The target is a thioredoxin domain-containing protein from Archangiaceae: MSSKSSLDVSLTVLDPPGGWINAPVHVHDLHGRPVLLYFWTERFASSQSQFPRLQSLVREFIPRGLQVIGVHVPMKGQAPDQAMDTNDIEATVKRLGFHHPVAVDDCSIAQAYGVRGTPAYLVFDESLKLRLRVMGDESLEEVLRPLLERLTSAESTAGASAP

The starting design was a 75-residue minibinder: PLTAAEIRRRLQRRLERAGVPARVRVSQDGDVITIRIALIDDRGEEHPRFKIEYLAEDMDLDLIDGEVEVLARQR

Folding the sequences together gives this model.
């Protein structure tokens, strides 16, 4: 059983019971470019403390090929009807100016990816294999940027000048 | 490649020099490195703040140094 690595995870389950805010995502369409999957909750402002820096990263890296998906996770122990009230979640997404897809989860997606609290950030490579999981409060830029730079190579995104 | 012990020692020393009371734990299971940092309060109790899991091949000393800088700024 020692072969169960905490990063031995592929992005294969992304079927939110509460549906999607903005555009829906089909997992089979994600292969070929890196994915940032981040987990947050509307109920805790602390899960959102890094969102201005996240917006800056998203604006920089989406044009370079990064696929960004948010996953809203209910608080542990929330009643299912409270956990699935998309009106409050959608209002928050609009207020924050997020235009990328946001999945409304009942904890099943979070459990599939080993996420036990928010905020959490997971980076998958172009083969949809997990390369980085961060759980905790701060340092979004310093932790994420080196890997995002490698996975989105400026030469790949600027290939119009390549011989 | 850096060992878990070397990563822990580098982070711990930099946090000490920055005046941040903290306990750094680093483990490696196969190709996965896990860094856990807990802050130590005035009573000596540990309060977990960060957990980072990444592949050893993605190791970057700038990631380690950057984490210290953020923690030091939050004191």
């Amino acid at each position: 059983m020692s072969s169960k690595s905490s990063l031995d995870v592929s992005l294969t389950v992304l079927d939110p019971p509460g549906g999607w805010i903005n555009a829906p995502v089909h997992v089979h369409d994600l292969h070929g470019r890196p994915v940032l999957l981040y987990f947050w909750t509307e109920r805790f402002a602390s899960s959102q403390s890094q969102f201005p820096r996240l917006q800056s990263l998203v604006r920089e890296f989406i044009p370079r090929g990064l696929q960004v998906i948010g996953v809203h996770v209910p608080m542990k122990g929330q009643a299912p009807d409270q956990a699935m009230d998309t009106n409050d979640i959608e209002a928050t997404v609009k207020r924050l100016g997020f235009h990328h897809p946001v999945a409304v989860d009942d904890c099943s997606i979070a459990q599939a990816y080993g996420v036990r609290g928010t905020p959490a950030y997971l980076v998958f490579d172009e083969s949809l294999k997990l390369r980085l999981r961060v759980m905790g409060d701060e340092s979004l830029e310093e932790v994420l940027r080196p890997l995002l730079e490698r996975l989105t190579s400026a030469e790949s995104t600027a290939g119009a000048s390549a011989p | 490649p850096l060992t878990a012990a070397e990563i822990r020692r580098r982070l711990q020393r930099r946090l000490e020099r920055a005046g941040v009371p903290a306990r750094v734990r680093v483990s490696q299971d196969g190709d996965v490195i896990t860094i856990r940092i807990a802050l130590i309060d005035d009573r000596g109790e540990e309060h977990p703040r960060f957990k980072i899991e990444y592949l050893a091949e993605d190791m970057d000393l700038d990631l380690i140094d950057g984490e210290v800088e953020v923690l030091a700024r939050q004191r």

The site centered on a target strand running from Arg131 to Gly136, followed by an acidic loop and a helix bearing Val143, Pro146, Leu147 and Arg150. Ser6 and Leu7, near the target's N-terminus, flanked the strand. The binder met this surface mainly with its third strand and second helix.

All the complexes described here were modeled, so both the structures and the binding outcomes are predictions rather than measurements. Each design was built on and compared with the best one so far, called the baseline.

## Design 1: Y54I

Tyr54, on the binder's third strand, only grazed the target's Leu7, Arg131 and Leu132. With Y54I engineered in, the target was predicted to find the binder a tighter partner.

Ile54 settled against the target's Leu132, and its neighbor Leu55 gained a backbone hydrogen bond to target Arg131. Isoleucine is compact and favors strands, which may have let the two backbones pair more closely. This design became the baseline.

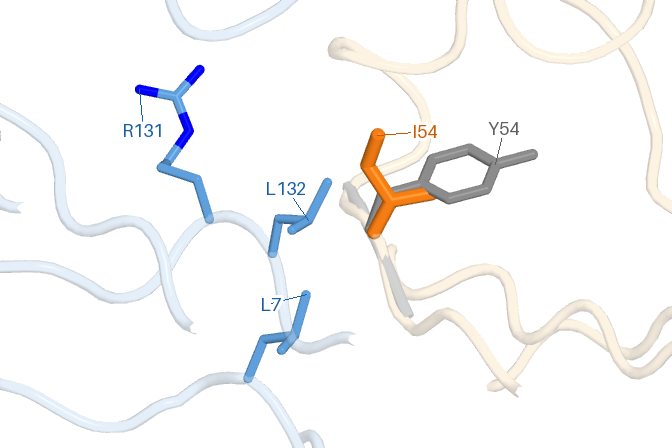
Y54I beside target Leu7, Arg131 and Leu132, with the old side chain in gray, the new one in orange and target residues in blue. The close-ups each come from a single predicted structure, whose polar contacts are dashed; the text follows the consensus of the predictions, so the two can differ.

## Design 2: D42A, K51A and D58L

In the binder, loop residue Asp42 had no consistent partner, while Lys51 on the third strand shared a backbone hydrogen bond with target Met135. Asp58, in a loop, formed salt bridges with the target's Arg131 and Arg150, made a backbone hydrogen bond to the latter and rested against Leu147. With all three substitutions, predicted binding fell sharply.

The binder could no longer be placed reliably on the target. Removing a negative charge from between two arginines is a plausible cause, though this design could not separate the three changes.

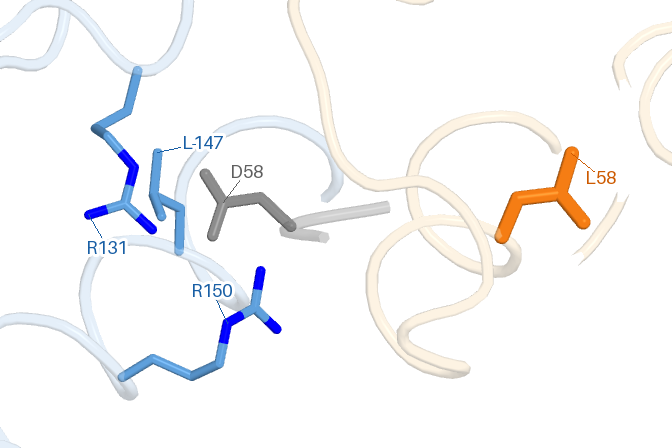
D58L overlaid on the earlier design's pose, with target Arg131, Leu147 and Arg150.

## Design 3: D58V

This time Asp58, the binder's link to target Arg131, Leu147 and Arg150, changed alone. The call for D58V was that predicted binding was far down.

Again, no dependable binding arrangement emerged. Valine can neither balance an arginine's charge nor accept its hydrogen bonds, so a purely nonpolar side chain probably suited this spot poorly.

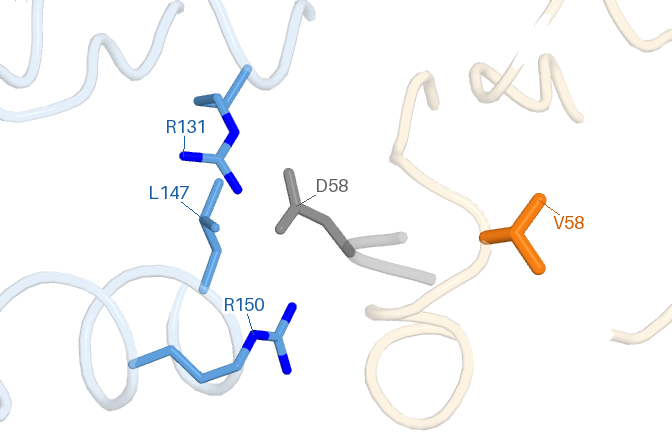
D58V overlaid on the earlier design's pose, with target Arg131, Leu147 and Arg150.

## Design 4: F50M, E53Q and G66N

Phe50 on the binder's strand brushed target Met135, and Gly66 on its helix brushed target Glu142. The strand's Glu53 hydrogen-bonded to the target's Ser6, lay against Leu7 and Arg133, and held Arg133 through both a salt bridge and a backbone bond. I'd call this trio a predicted loser for binding.

Met50 reached the target's Gly136 and Glu138, and Asn66 touched target Glu142 and bonded to its backbone. Gln53 kept the Leu7 contact and strand pairing, but switched from Ser6 to the target's Ser5 backbone and traded the salt bridge for a hydrogen bond. The lost charge may have outweighed the gains, although E53Q was never tested alone.

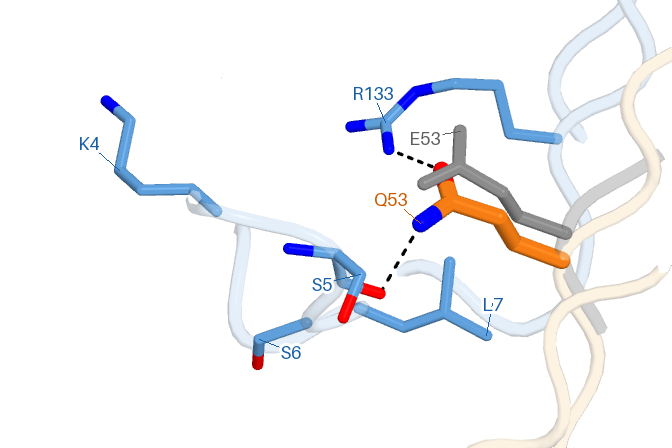
E53Q with target Ser5, Ser6, Leu7 and Arg133.

## Design 5: F50M, I52V and D60S

On the binder's strand, Phe50 skimmed target Met135 and Ile52 pressed against target Val143, while loop residue Asp60 leaned on target Pro146. For this variant, the modeled interface bound far better.

Met50 took over Val143, Val52 met target Val134, and Ser60 kept only a glancing contact with Pro146. On the binder's helix, Asp62 now touched Pro146, Glu69 lay against target Glu142 despite their like charges, and Glu67 lost a hydrogen bond to target Ser139.

A flexible methionine and a smaller valine may have allowed a closer fit. The credit belongs to the group, especially as F50M had also appeared in a losing design. All three substitutions entered the baseline.

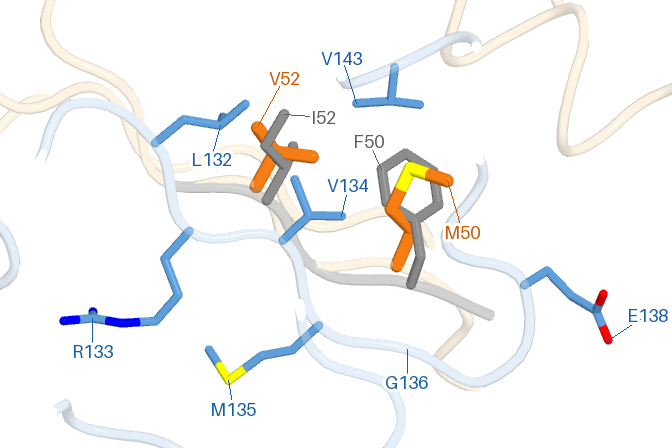
F50M and I52V with target Val134, Met135, Glu138 and Val143.

## Design 6: E67M

Glu67, on the binder's second helix, now lay against the target's Val143. The short version for E67M was that better binding was expected.

Met67 kept that contact, and the binder's Leu63 joined it on Val143. Binder Arg73 also moved its salt bridge from target Glu142 to Glu141. Methionine probably covered the nonpolar valine without the cost of pulling a charged group away from water. E67M was carried forward.

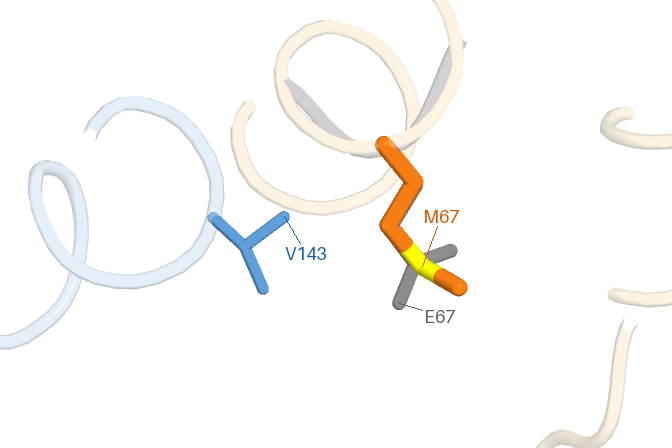
E67M beside target Val143.

## Design 7: Q74E

Gln74, near the end of the binder's second helix, rested on the target's Glu138. Given Q74E, the target was predicted to find an essentially unchanged partner.

Glu74 put a negative charge near Glu138, and the salt bridge from binder Arg49 to target Asp137 disappeared. Both changes look unfavorable, so the contacts did not explain the tie. The baseline kept Gln74.

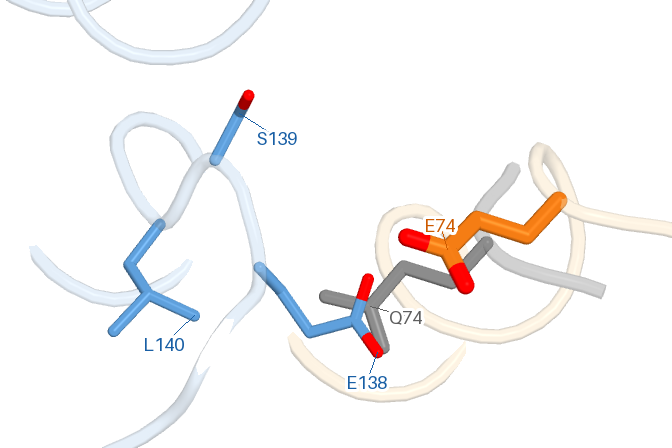
Q74E with target Glu138, Ser139 and Leu140.

## Design 8: M50I

Met50 reached from the binder's strand to the target's Val143. With M50I, computed binding stayed about where it was.

Ile50 contacted the target's Glu138 and Leu140 instead. One nonpolar contact apparently made up for another, and Met50 stayed in the baseline.

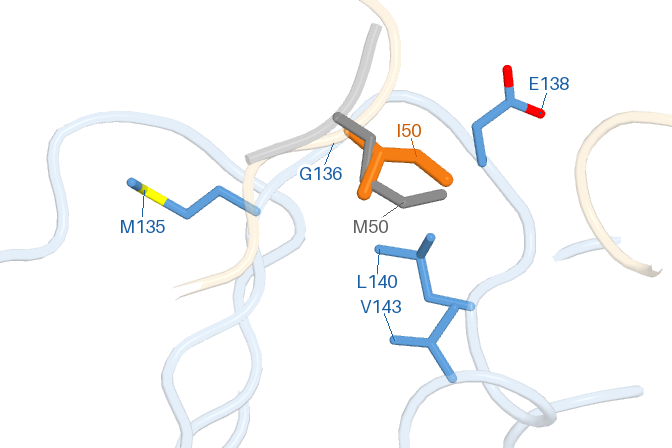
M50I with target Glu138, Leu140 and Val143.

## Design 9: D31P

Asp31, in a binder loop, only just reached the target's Ser5. The call for D31P was that predicted binding was flat.

Pro31 made no lasting contact with the target. The position was probably too peripheral to matter much, and the substitution was not kept.

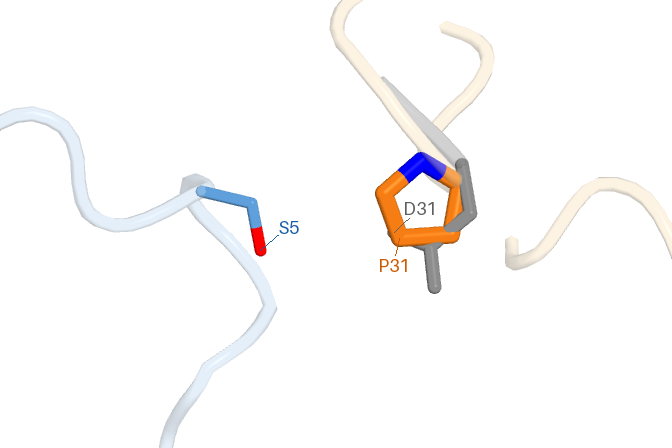
D31P near target Ser5.

## Design 10: K51N

The binder's Lys51 lay against target Met135 and paired with it backbone to backbone. I'd call K51N neutral for predicted binding.

Asn51 kept the hydrogen bond but lost the packing. Elsewhere, binder Arg49 gained packing against target Asp137, and binder Gln74 left target Glu138. The main-chain bond, which needs no particular side chain, was probably what counted here. The baseline stood.

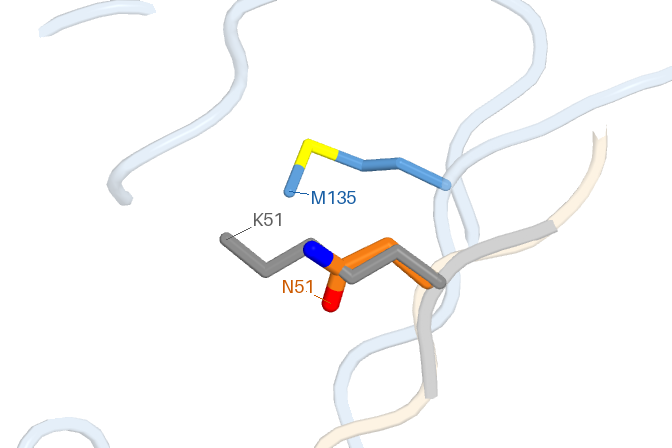
K51N beside target Met135.

## Design 11: L55F

Leu55, on the binder's strand, touched the target's Leu7 and Arg131 and shared a backbone bond with the latter. For the L55F variant, the modeled interface bound much as before.

Phe55 touched both residues but lacked the backbone bond. Its larger surface may have offset that loss, and Leu55 was retained.

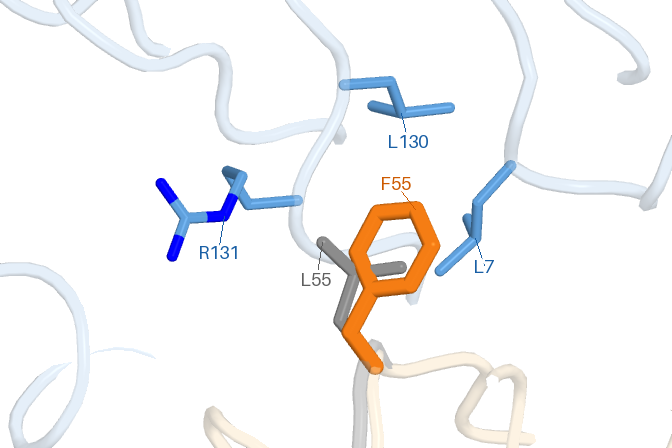
L55F with target Leu7, Leu130 and Arg131.

## Design 12: K51R, I54V and V70S

On the binder's strand, Lys51 paired with target Met135 and Ile54 sat on target Leu132, while the helix's Val70 touched target Leu140. In short, little change in binding was predicted for this combination.

Arg51 kept only the backbone bond, Val54 still met Leu132, and Ser70 exchanged nonpolar packing for a hydrogen bond to the target's Ser139 backbone. Binder Arg49 lost its salt bridge. Preserving the strand's main contacts may have been enough for a tie, and none of the three was adopted.

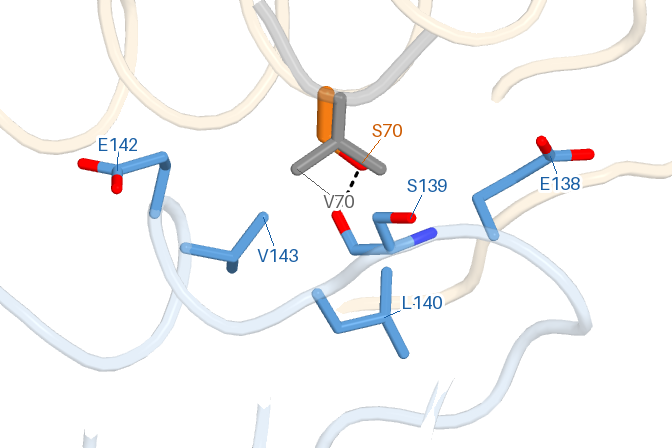
V70S with target Glu138, Ser139, Leu140, Glu142 and Val143.

## Design 13: R49H

Arg49, on the binder's third strand, formed a salt bridge with target Asp137. With R49H built in, the target was expected to hold the binder about as tightly.

His49 rested against Asp137 without the bridge, suggesting that this charge pair added little. The baseline did not change.

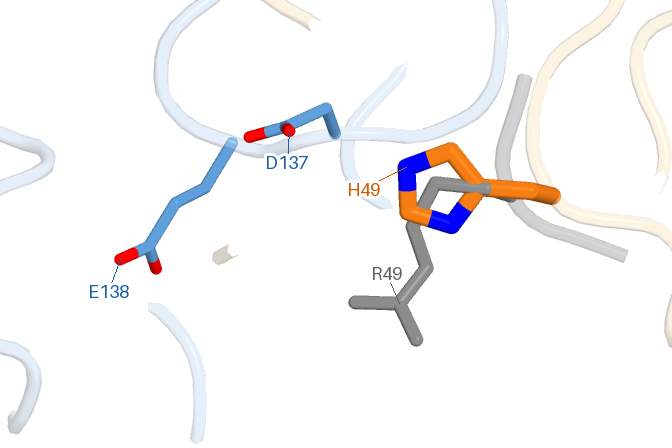
R49H with target Asp137 and Glu138.

## Design 14: M50F, M67P and E69P

The binder's Met50 and Met67 both covered target Val143, and its Glu69 lay against target Glu142. With these substitutions, predicted binding dropped steeply.

Phe50 shifted to the target's Val134 and Glu138, Pro67 moved to Glu142, and Pro69 had no stable partner. Binder Val52 and Ser60 picked up target Val143 and Pro146, respectively, but binder Arg49 lost its salt bridge, Val70 left target Leu140, and Arg73 stopped packing against target Arg53.

Proline cannot donate a backbone hydrogen bond, so two of them probably distorted the second helix. The return of phenylalanine may also have contributed.

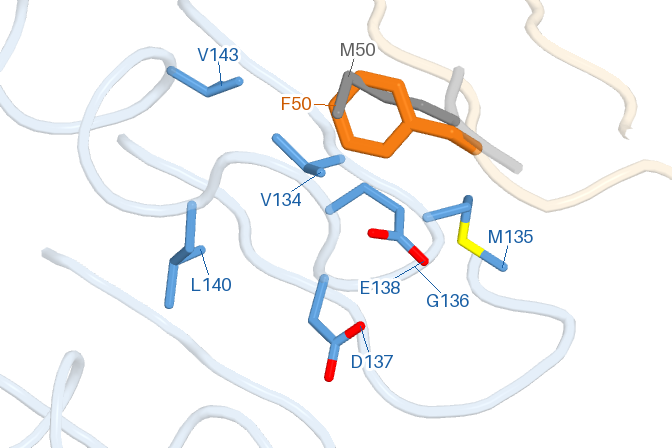
M50F with target Val134, Glu138, Leu140 and Val143.

## Design 15: L63F

Leu63, on the binder's second helix, touched target Val143. The computed call for L63F was that binding was level.

Phe63 kept Val143 and also reached target Leu132. There seemed to be room for a ring, but the extra contact brought no clear benefit, and Leu63 remained.

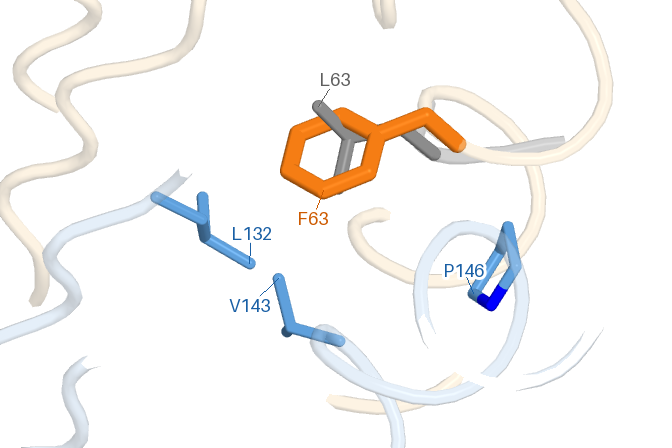
L63F with target Leu132, Val143 and Pro146.

## Design 16: D58T

The binder's Asp58 bridged the target's Arg131 and Arg150 and lay against Leu147. I'd call D58T a draw for predicted binding.

Thr58 hydrogen-bonded to Arg131, kept Leu147 and made a backbone bond to Arg150. Binder Glu57 gained a salt bridge to target Lys129, Glu53 added packing against target Arg133, and Leu63 moved from target Val143 to Pro146.

Threonine resembles valine in shape but carries a hydroxyl, so hydrogen bonding may matter more here than a full charge. The comparison is imperfect, because valine was tested on an earlier baseline. Asp58 was kept.

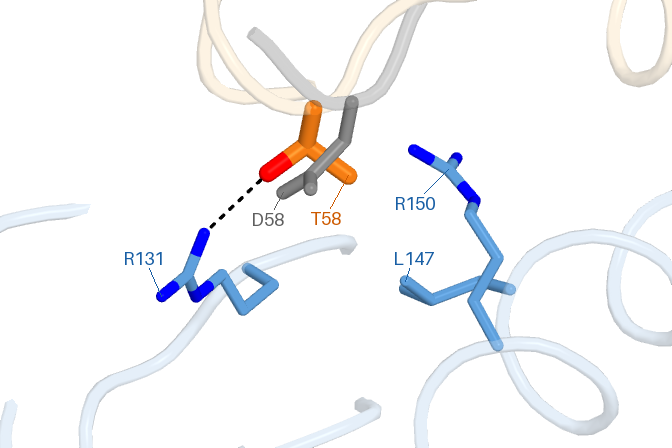
D58T with target Arg131, Leu147 and Arg150.

## Design 17: R49Y

In the baseline, binder Arg49 still formed its salt bridge with target Asp137. For the R49Y variant, the interface was predicted to bind about equally well.

Tyr49 paired with the Asp137 backbone and leaned on target Glu138, perhaps replacing what little the bridge had supplied. It was not carried forward.

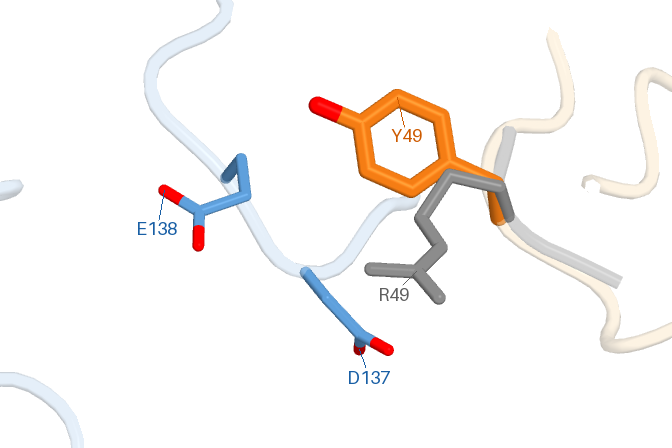
R49Y with target Asp137 and Glu138.

## What this target wants

The best design overall carried F50M, I52V, Y54I, D60S and E67M: PLTAAEIRRRLQRRLERAGVPARVRVSQDGDVITIRIALIDDRGEEHPRMKVEILAEDMSLDLIDGMVEVLARQR

Its interface was modeled with confidence, and it was predicted to bind far better than the starting design.

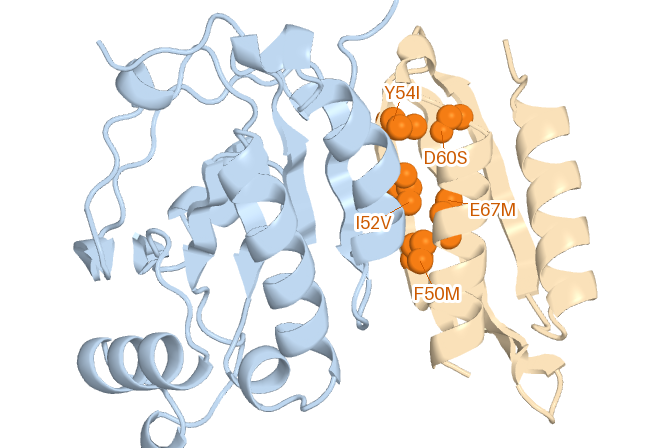
The final complex, with the target in pale blue, the binder in pale orange and side chains that differ from the start as orange spheres.

The predictions favored a binder strand whose positions 51, 53 and 55 paired with the backbone of the target's Met135, Arg133 and Arg131. Between and beside these, they favored modest nonpolar side chains: methionine or isoleucine at 50, valine at 52 (tested only in combination), and isoleucine or valine at 54 against target Leu132. On the binder's helix, methionine at 67 and leucine or phenylalanine at 63 covered target Val143.

Around that nonpolar center, the models favored polar partners for the target's arginines. That meant aspartate or threonine at binder position 58, facing Arg131 and Arg150, and probably glutamate at 53, facing Arg133. Binder positions 31, 49, 51, 55, 70 and 74 tolerated the substitutions tried.

The changes to avoid, by these predictions, were a purely nonpolar residue at 58, a bulky tyrosine at 54, a negative charge at 67 and, most likely, prolines within the second helix.